# Editing a helical minibinder against a Kutzneria protease inhibitor

The target is a subtilase-type protease inhibitor from Kutzneria.

Target sequence: MLRQLWVASLVLLSAVTVDQQGGVALRADEPQVGSELQLTKVAGAGDTVKRLERVLLCDPVGGDHPYGDAACHDLSVASSDFDHLPGDPNGVCATGSRHYDPVTVSATGIWEGTPITFEKTYDNPCKLRLHTGPVFEF

Starting binder sequence: MVELRELQQYWYELTYAAAAGDPEEAERAFGRVMERAGMAEEFRRFERAFRELLRELAGIGDEHERRRRLYRFMYEWFKRFKREFLEKQRAQ

In silico complex, binder last:
Amino acid sequence: MLRQLWVASLVLLSAVTVDQQGGVALRADEPQVGSELQLTKVAGAGDTVKRLERVLLCDPVGGDHPYGDAACHDLSVASSDFDHLPGDPNGVCATGSRHYDPVTVSATGIWEGTPITFEKTYDNPCKLRLHTGPVFEF
Amino acid sequence: MVELRELQQYWYELTYAAAAGDPEEAERAFGRVMERAGMAEEFRRFERAFRELLRELAGIGDEHERRRRLYRFMYEWFKRFKREFLEKQRAQ
Repeated sequence: MLRQLWVASLVLLSAVTVDQQGGVALRADEPQVGSELQLTKVAGAGDTVKRLERVLLCDPVGGDHPYGDAACHDLSVASSDFDHLPGDPNGVCATGSRHYDPVTVSATGIWEGTPITFEKTYDNPCKLRLHTGPVFEF
Repeated sequence: MVELRELQQYWYELTYAAAAGDPEEAERAFGRVMERAGMAEEFRRFERAFRELLRELAGIGDEHERRRRLYRFMYEWFKRFKREFLEKQRAQ
């Protein structure tokens, strides 16, 4: 019973609803579906902790991210691998910016139809900027 | 053979160079990688659109608006290149 329904669904989706099949790879010759991410940044310590949140939409670019066009671009270039974002490759952290001042960032949501979850703590805001560029610049 | 990661790296270098106002060498380097990927015609279409973009940006005084327009353009074109690249890889 369930196997028959699965087969019927796949057959019915092969012509008109090709873009409704599971899996992102099935539509490699078409534009990727849109993306929606909730981005968070938590910085500070003790009674000065700040939590910032932004919504990033891609295709079309939107949400309340102040640099959404650049963030969508960099994520696309990195194939949503937050650990290998282009970042700011020519940036440097001056001696005054290298002290331990931890900042934790996260991303949750859908990137081009695929669920993603990312969380990482950087030693300080300068390191965050070097590794993530505009993606968490808010 | 060109890997997607290599295409991504050259694209980022072009985007960064364009944001700094000096894209010519990075554009040539990207063109060579596109030729190696069998995508020379796709690059020539981009090249024409990119020249038009650069002319438009020259008429915009606001740096924030120039940057926004550049990244919007580069985002849309890279999505096309990634799609086309993956399609050619499957056809081989």

The structures below, and every effect on binding, are computed predictions rather than laboratory measurements.

## Trial 1: histidine in place of Phe78

Phe78 sits on the binder's helix 4, where it packs against the target's Ser76 and Val77. The edit is histidine in place of Phe78.

In the presence of His78, binding to the target is predicted to be enhanced, and this design becomes the running best. His78 still packs on Ser76 and Val77, and adds a hydrogen bond to Ser76. The pose shifts, costing binder Gln8 its hydrogen bond to the target's Ser79 and His64 its packing on Tyr67. A likely reason for the gain is that a polar ring suits a surface that pairs a serine with a valine.

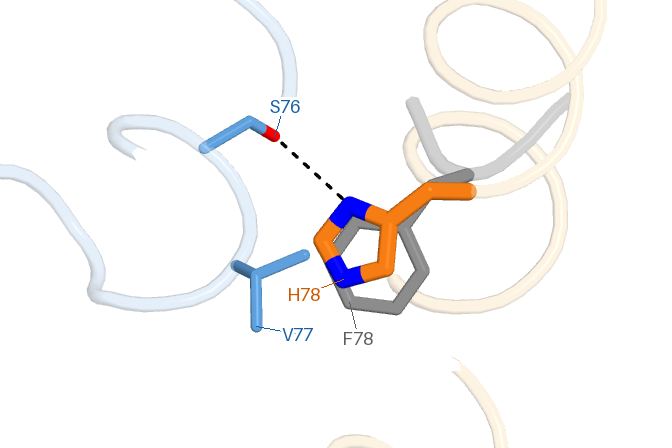
Histidine in place of Phe78, with the old side chain in gray, the new one in orange, and the target's Ser76 and Val77 in blue. In every panel, a dashed line is a polar contact in that particular model; the text follows the consensus of the predictions, so the two can differ.

## Trial 2: phenylalanine in place of Met74, valine in place of Arg80

Both positions are on helix 4. Met74 only grazes the target's His73, and Arg80 has no steady contact with the target.

Against the running best, the two edits together are predicted to leave the binder essentially unchanged, so they are not carried forward. Phe74 still just brushes His73, and Val80 touches nothing steadily. As the pose shifts, binder His64 regains its packing on the target's Tyr67, while Gln8 and Lys82 lose hydrogen bonds to the backbone of Val77 and Ser76 respectively. With so little direct contact at either site, a small effect is unsurprising.

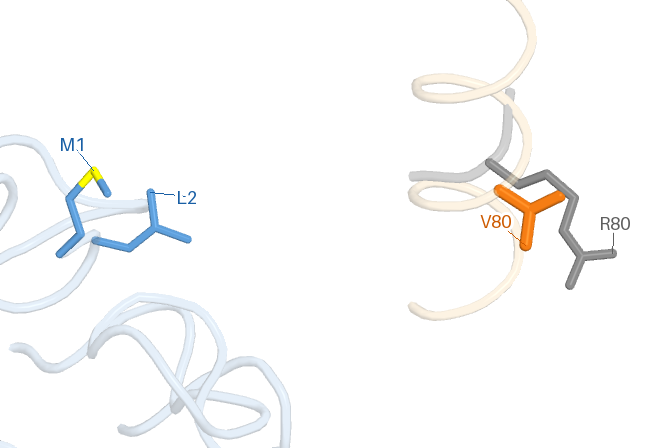
Valine in place of Arg80, shown with the target's Met1 and Leu2.

## Trial 3: arginine in place of His64

His64, on helix 4, makes only light contact with the target's Pro66 and Tyr67 in the running best. The edit puts arginine there.

Seemingly, the Arg64 variant's predicted affinity for the target is about the same as that of the running best, which stays in place. Arg64 makes no steady contact, and the pose shifts. The original contact was slight, so there was probably little to lose.

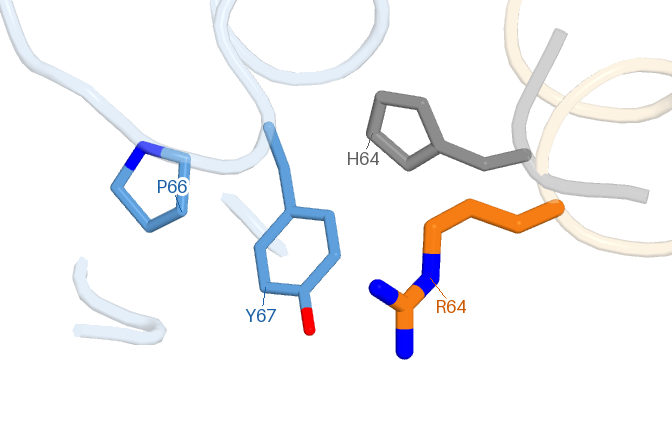
Arginine in place of His64, shown with the target's Pro66 and Tyr67.

## Trial 4: leucine in place of His78, tyrosine in place of Arg83

His78 hydrogen-bonds to the target's Ser76 and packs on Ser76 and Val77. Arg83, further along helix 4, has no steady contact.

In the presence of Leu78 and Tyr83, binding to the target is predicted to be severely diminished, and the running best stands. Leu78 keeps the packing but cannot hydrogen-bond to Ser76, which may be part of the cost. Tyr83 finds no steady contact, although binder His64 now packs on the target's Tyr67. Because the edits came together, their shares cannot be separated.

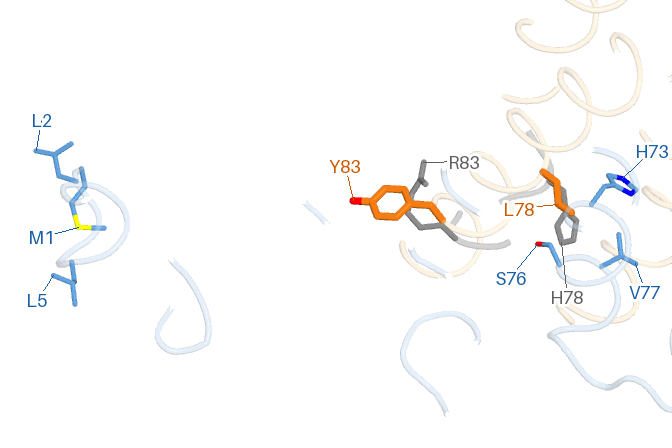
Leucine in place of His78 and tyrosine in place of Arg83, shown with the target's Met1, Leu2, Leu5, His73, Ser76 and Val77.

## Trial 5: tryptophan in place of Tyr75, histidine in place of Lys79

Tyr75 is deeply engaged: it packs on the target's Cys58, Asp59, Val61, Cys72, His73 and Ser76, and hydrogen-bonds to Asp59. One helical turn on, Lys79 packs on the same Asp59 and forms a salt bridge with it.

Against the running best, this pair is predicted to leave the binder a far poorer one, and it is dropped. The model does not settle on a trustworthy placement, so the new side chains' contacts cannot be read. Tryptophan may simply be too bulky for so crowded a site, though the histidine could also contribute.

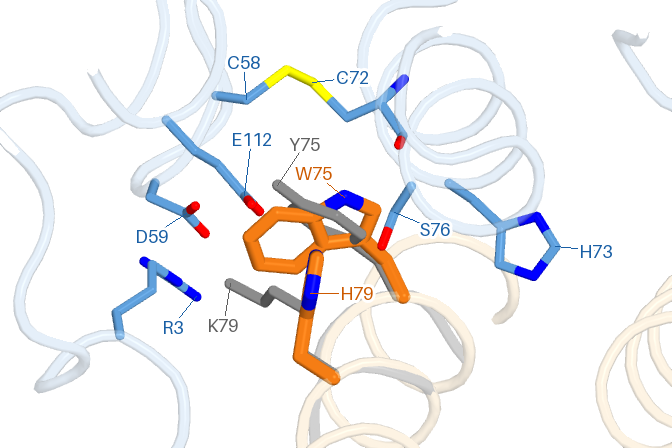
Tryptophan in place of Tyr75 and histidine in place of Lys79, with the variant laid onto the earlier design's pose, shown with the target's Arg3, Cys58, Asp59, Cys72, His73, Ser76 and Glu112.

## Trial 6: isoleucine in place of Gln8, tryptophan in place of Arg80

Gln8, on helix 1, packs on the target's Val77 and hydrogen-bonds to its backbone. Arg80 has no steady contact.

Seemingly, the Ile8 and Trp80 variant's predicted affinity for the target is far lower than that of the running best, which is kept. Ile8 still packs on Val77 but has lost the hydrogen bond. Trp80 gains packing on the target's Val24 and Leu26, and His64 packs on Tyr67. The contacts do not explain so large a drop: the design in trial 2 lost the same Gln8 hydrogen bond at no clear cost.

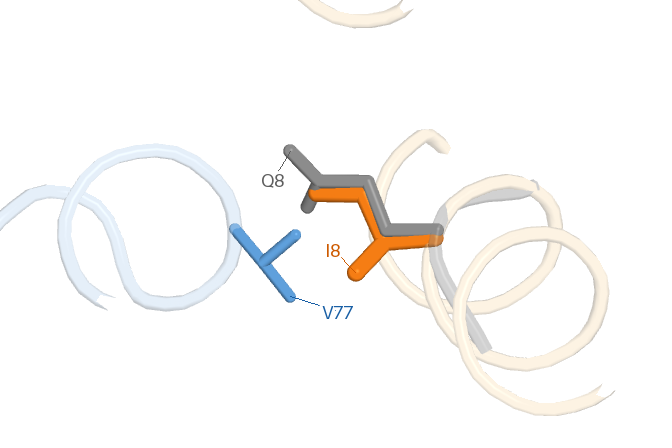
Isoleucine in place of Gln8, with the old binder laid onto the new pose, shown with the target's Val77.

## Trial 7: histidine in place of Met74, phenylalanine in place of Arg80

In the running best, Met74 grazes the target's His73, and Arg80 makes no steady contact.

In the presence of His74 and Phe80, binding to the target is predicted to be severely diminished, and neither edit is kept. At the edited sites little changes: His74 still grazes His73, and Phe80 touches nothing steadily. The losses lie elsewhere in the shifted pose. Gln8 gives up its hydrogen bond to the backbone of the target's Val77, Tyr16 its packing on Asn90, and Lys79 its packing on Asp59. Why these edits would cause that is not clear from the contacts.

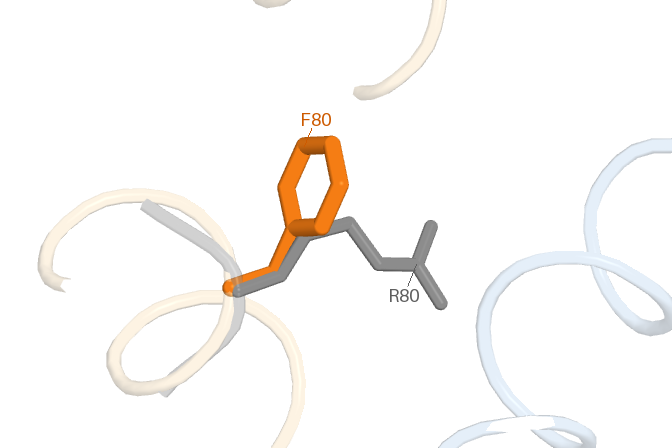
Phenylalanine in place of Arg80, with the old binder laid onto the new pose and no target residue close enough to be drawn.

## Trial 8: threonine in place of Met74

Here Met74, with its light touch on the target's His73, is edited alone.

Against the running best, Thr74 is predicted to leave the binder a poorer one, and the edit is not adopted. Thr74 makes the same light touch. Around it, binder Thr15 loses its hydrogen bond to the target's His73 and Arg72 its salt bridge with Asp69, while Arg67 gains a salt bridge with Glu137. Threonine is smaller and more polar than methionine, which may suit this edge of the interface less well.

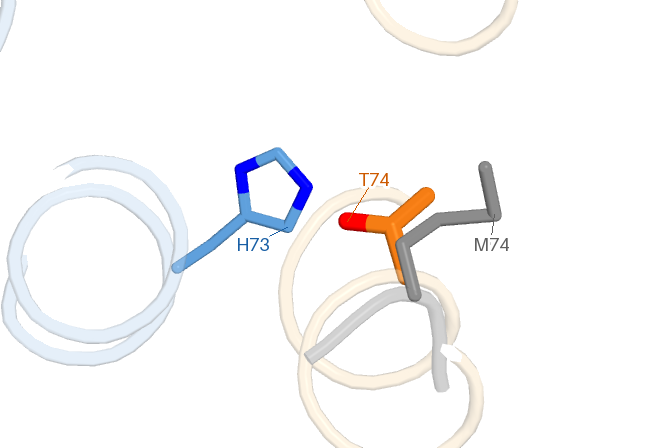
Threonine in place of Met74, shown with the target's His73.

## Trial 9: asparagine in place of Arg5

Arg5 lies near the start of helix 1 and has no steady contact with the target.

Seemingly, the Asn5 variant's predicted affinity for the target is about the same as that of the running best, which remains. Asn5 makes no steady contact either. The pose shifts, but removing a positive charge here seems to matter little.

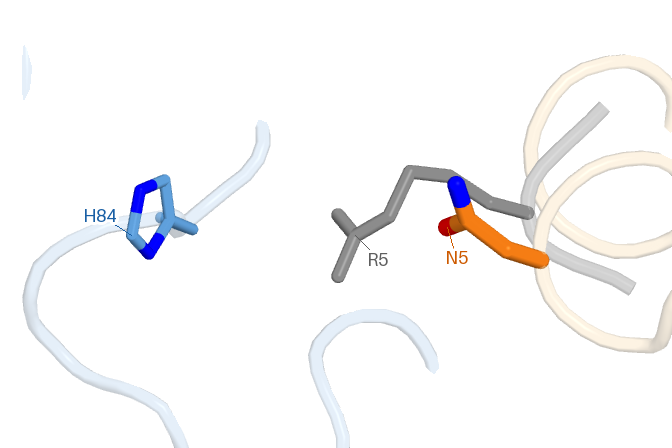
Asparagine in place of Arg5, shown with the target's His84.

## Trial 10: glutamine in place of Lys79

Lys79 packs on the target's Asp59 and forms a salt bridge with it. Glutamine takes away the charge but keeps a long polar side chain.

In the presence of Gln79, binding to the target is predicted to be largely unaffected, and the running best does not change. Gln79 hydrogen-bonds to the target's Asp59, Ser76 and Glu112. Nearby, Lys82 trades its hydrogen bond to the backbone of Ser76 for a salt bridge with Glu112. The new hydrogen bonds may make up for the lost salt bridge.

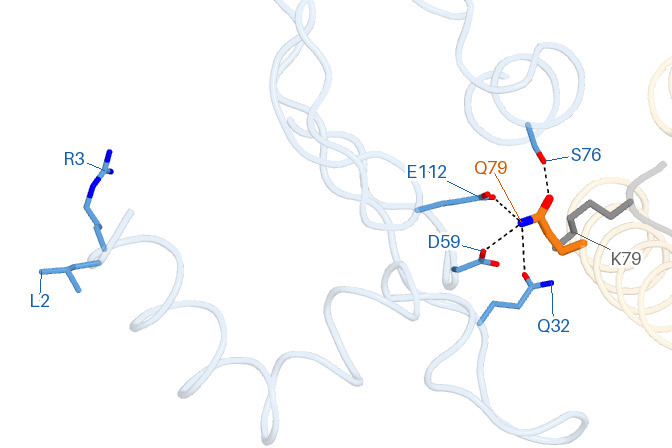
Glutamine in place of Lys79, shown with the target's Leu2, Arg3, Gln32, Asp59, Ser76 and Glu112.

## Trial 11: lysine in place of Arg68, lysine in place of Arg72

Both arginines face the target's Asp69 from helix 4. Arg68 only grazes it, while Arg72 packs on it and forms a salt bridge.

Against the running best, the two lysines are predicted to leave the binder much as it was, and they are not carried forward. Both now merely graze Asp69. Elsewhere, Tyr16 packs on the target's Asp88 and His64 on Tyr67, while Arg67 comes close to the like-charged Arg129. The salt bridge to Asp69 seems to contribute little.

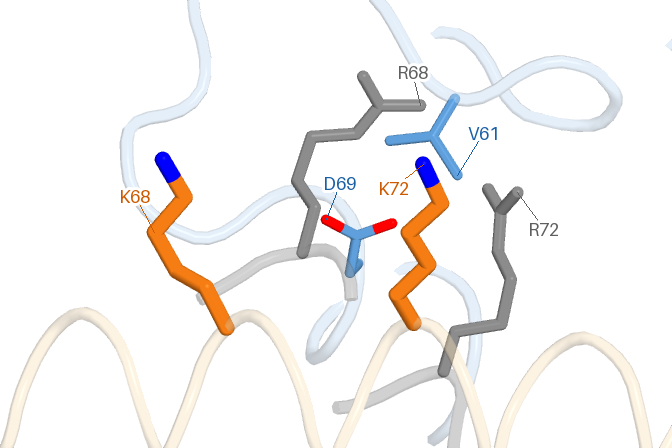
Lysine in place of Arg72 and of Arg68, shown with the target's Val61 and Asp69.

## Trial 12: phenylalanine in place of Tyr12, aspartate in place of Glu24

Tyr12, on helix 1, packs on the target's Pro86 and Pro89 and hydrogen-bonds to the backbone of Gly87. Glu24, on helix 2, has no steady contact.

Seemingly, the Phe12 and Asp24 variant's predicted affinity for the target is higher than that of the running best, and it takes over that role. Phe12 keeps its packing on both prolines without the hydrogen bond, and Asp24 touches nothing steadily. Tyr16 gains a hydrogen bond to the backbone of Asn90, while Gln8 loses its own to the backbone of Val77. A nonpolar aromatic ring suits a proline surface, which may favor Phe12, but the pair cannot be untangled.

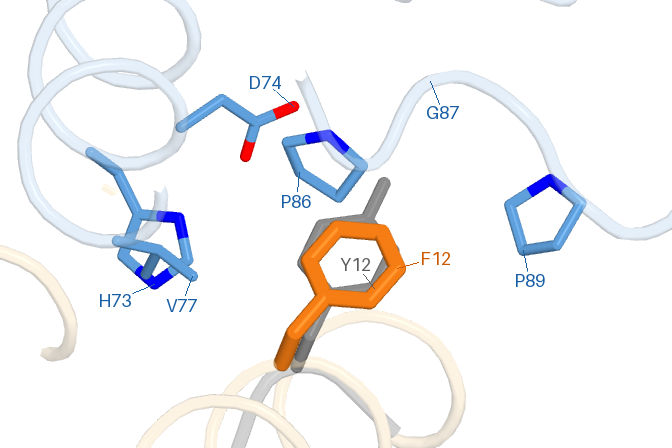
Phenylalanine in place of Tyr12, shown with the target's His73, Asp74, Val77, Pro86, Gly87 and Pro89.

## Trial 13: asparagine in place of His64, proline in place of Lys82

In the new running best, His64 packs on the target's Tyr67, and Lys82 hydrogen-bonds to the backbone of Ser76.

In the presence of Asn64 and Pro82, binding to the target is predicted to be severely diminished, and both edits are dropped. Neither new residue makes a steady contact. Proline tends to disrupt helices, so Pro82 is a plausible main cause, though the pair does not prove it.

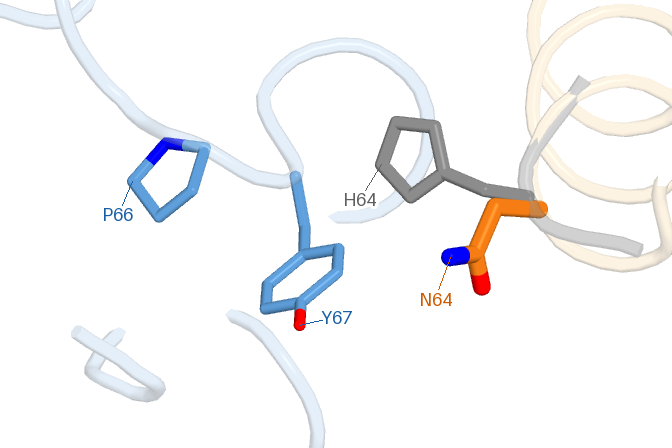
Asparagine in place of His64, shown with the target's Pro66 and Tyr67.

## Trial 14: glutamate in place of Arg72

Arg72 packs on the target's Asp69 and forms a salt bridge with it. Glutamate reverses the charge.

Against the running best, Glu72 is predicted to leave the binder about as good as before, and the running best stays. Glu72 sits near Asp69 with the same negative charge, which would normally be unfavorable. That this costs little suggests the position has a weak influence.

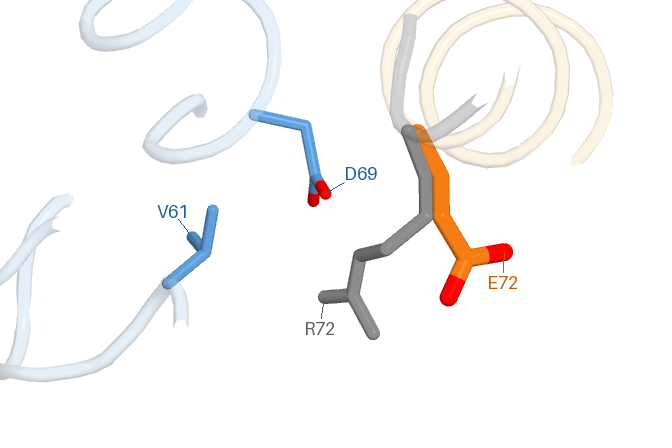
Glutamate in place of Arg72, shown with the target's Val61 and Asp69.

## Trial 15: asparagine in place of Trp11, lysine in place of Thr15

Both residues are on helix 1 and hydrogen-bond to the target's His73; Thr15 also packs on it.

Seemingly, this double variant's predicted affinity for the target is far lower than that of the running best, which is retained. Asn11 and Lys15 both keep a hydrogen bond to His73, and Lys15 adds a salt bridge with Asp74 and a hydrogen bond to the backbone of Ala70. But Tyr16 turns to Asp74, giving up its hydrogen bonds to Asp88 and the backbone of Asn90. Losing those loop contacts may outweigh the gains.

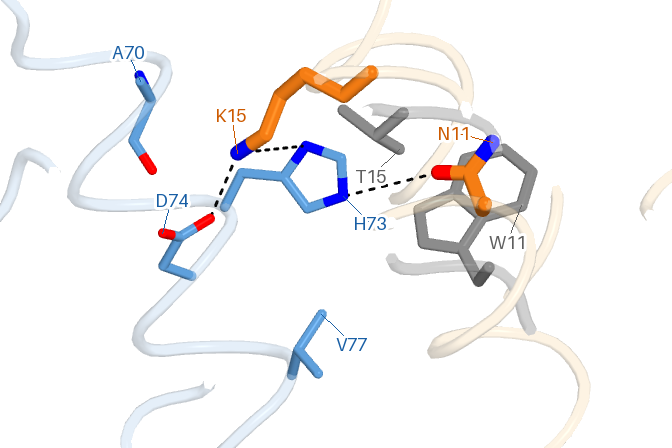
Lysine in place of Thr15 and asparagine in place of Trp11, shown with the target's Ala70, His73, Asp74 and Val77.

## Trial 16: lysine in place of Arg72

Arg72, with its packing and salt bridge to the target's Asp69, is edited alone to lysine.

In the presence of Lys72, binding to the target is predicted to be about the same, and the running best is unchanged. Lys72 only grazes Asp69. As with Glu72, losing the salt bridge appears to cost little.

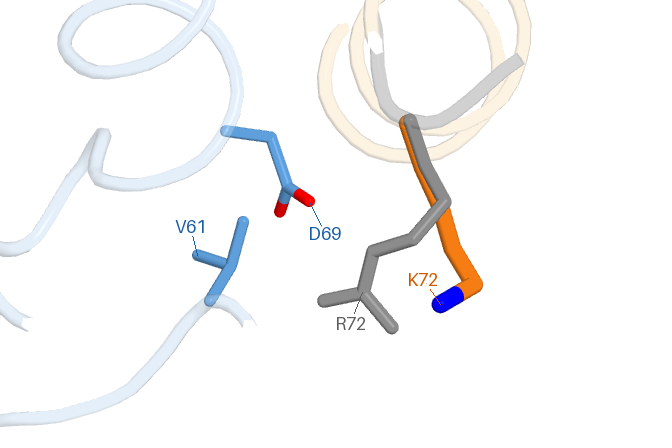
Lysine in place of Arg72, shown with the target's Val61 and Asp69.

## Trial 17: phenylalanine in place of Tyr75

Tyr75 hydrogen-bonds to the target's Asp59 and packs on Asp59, Val61, Cys72, His73 and Ser76. Phenylalanine removes only the hydroxyl.

Against the running best, Phe75 is predicted to leave the binder practically unchanged, and it is not carried forward. Phe75 packs on Cys58, Val61, Cys72, His73 and Ser76, without the hydrogen bond. The aromatic ring probably does most of the work.

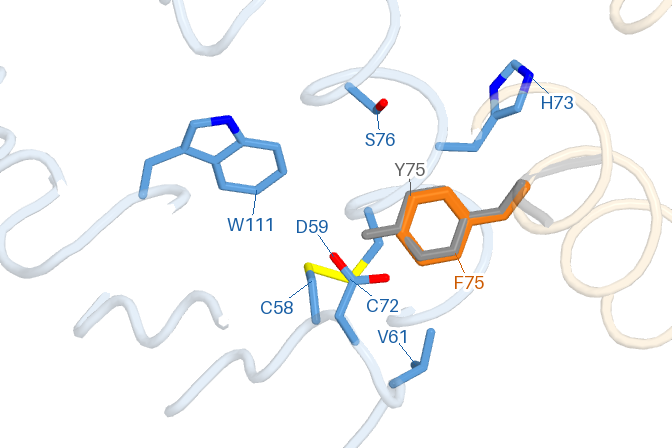
Phenylalanine in place of Tyr75, shown with the target's Cys58, Asp59, Val61, Cys72, His73, Ser76 and Trp111.

## Trial 18: lysine in place of Phe12

Phe12 packs on the target's Pro86 and Pro89. Lysine swaps its ring for a flexible, charged chain.

Seemingly, the Lys12 variant's predicted affinity for the target is lower than that of the running best, which stands. Lys12 packs on Pro86 alone, and Tyr16 loses its hydrogen bonds to Asp88 and the backbone of Asn90. A charged chain is probably a poor substitute for a ring against prolines.

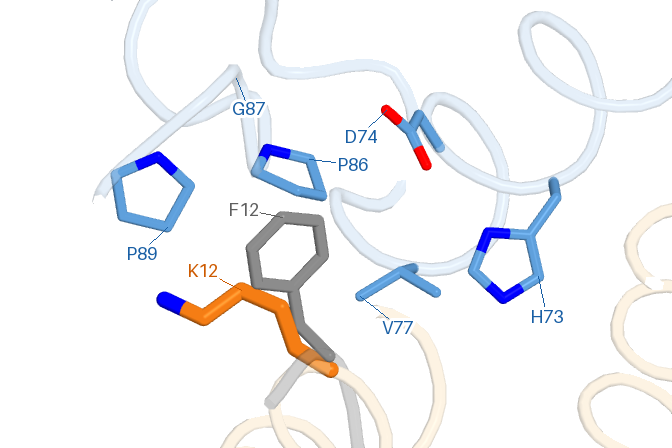
Lysine in place of Phe12, shown with the target's His73, Asp74, Val77, Pro86, Gly87 and Pro89.

## The overall best

The best design is the one from trial 12, which carries His78, Phe12 and Asp24. It is predicted to bind better than the starting design.

Final binder sequence: MVELRELQQYWFELTYAAAAGDPDEAERAFGRVMERAGMAEEFRRFERAFRELLRELAGIGDEHERRRRLYRFMYEWHKRFKREFLEKQRAQ

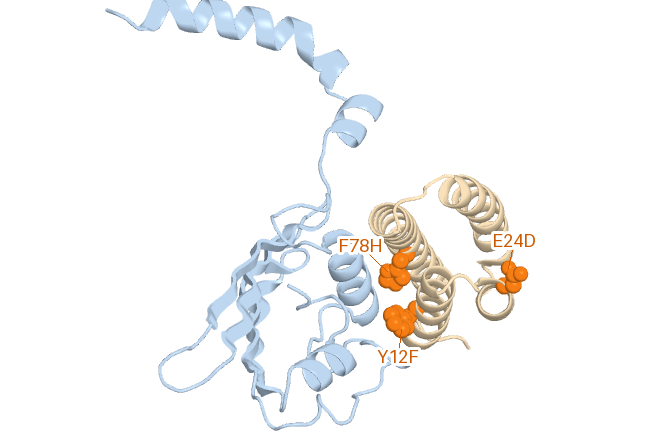
The whole final complex, with the target in pale blue, the binder in pale orange, and the side chains that differ from the start as orange spheres.

## What this target wants from a binder

The predictions favor two helices that carry different chemistry. On helix 1, position 12 needs an aromatic ring against the target's Pro86 and Pro89; lysine there is predicted to be worse. Tyr16 should keep its reach to Asp88 and Asn90, since designs that lose those contacts fare poorly. Trp11 and Thr15 are best left alone, although they were only edited together.

On helix 4, position 75 wants a single aromatic ring, with or without the hydroxyl; tryptophan is a risk, though it was seen only alongside His79. Position 78 favors histidine, which can both pack on Val77 and hydrogen-bond to Ser76. Position 79 accepts lysine or glutamine, both able to engage Asp59. Met74 looks better than threonine despite its light contact.

Positions 5, 64 and 72 are more forgiving: Asn5, Arg64, and either lysine or glutamate at 72 change little. A salt bridge to Asp69 is therefore not a priority. What to avoid is less certain, because the steepest predicted losses all come from paired edits, but proline within helix 4 and large aromatics at position 80 are both poor bets.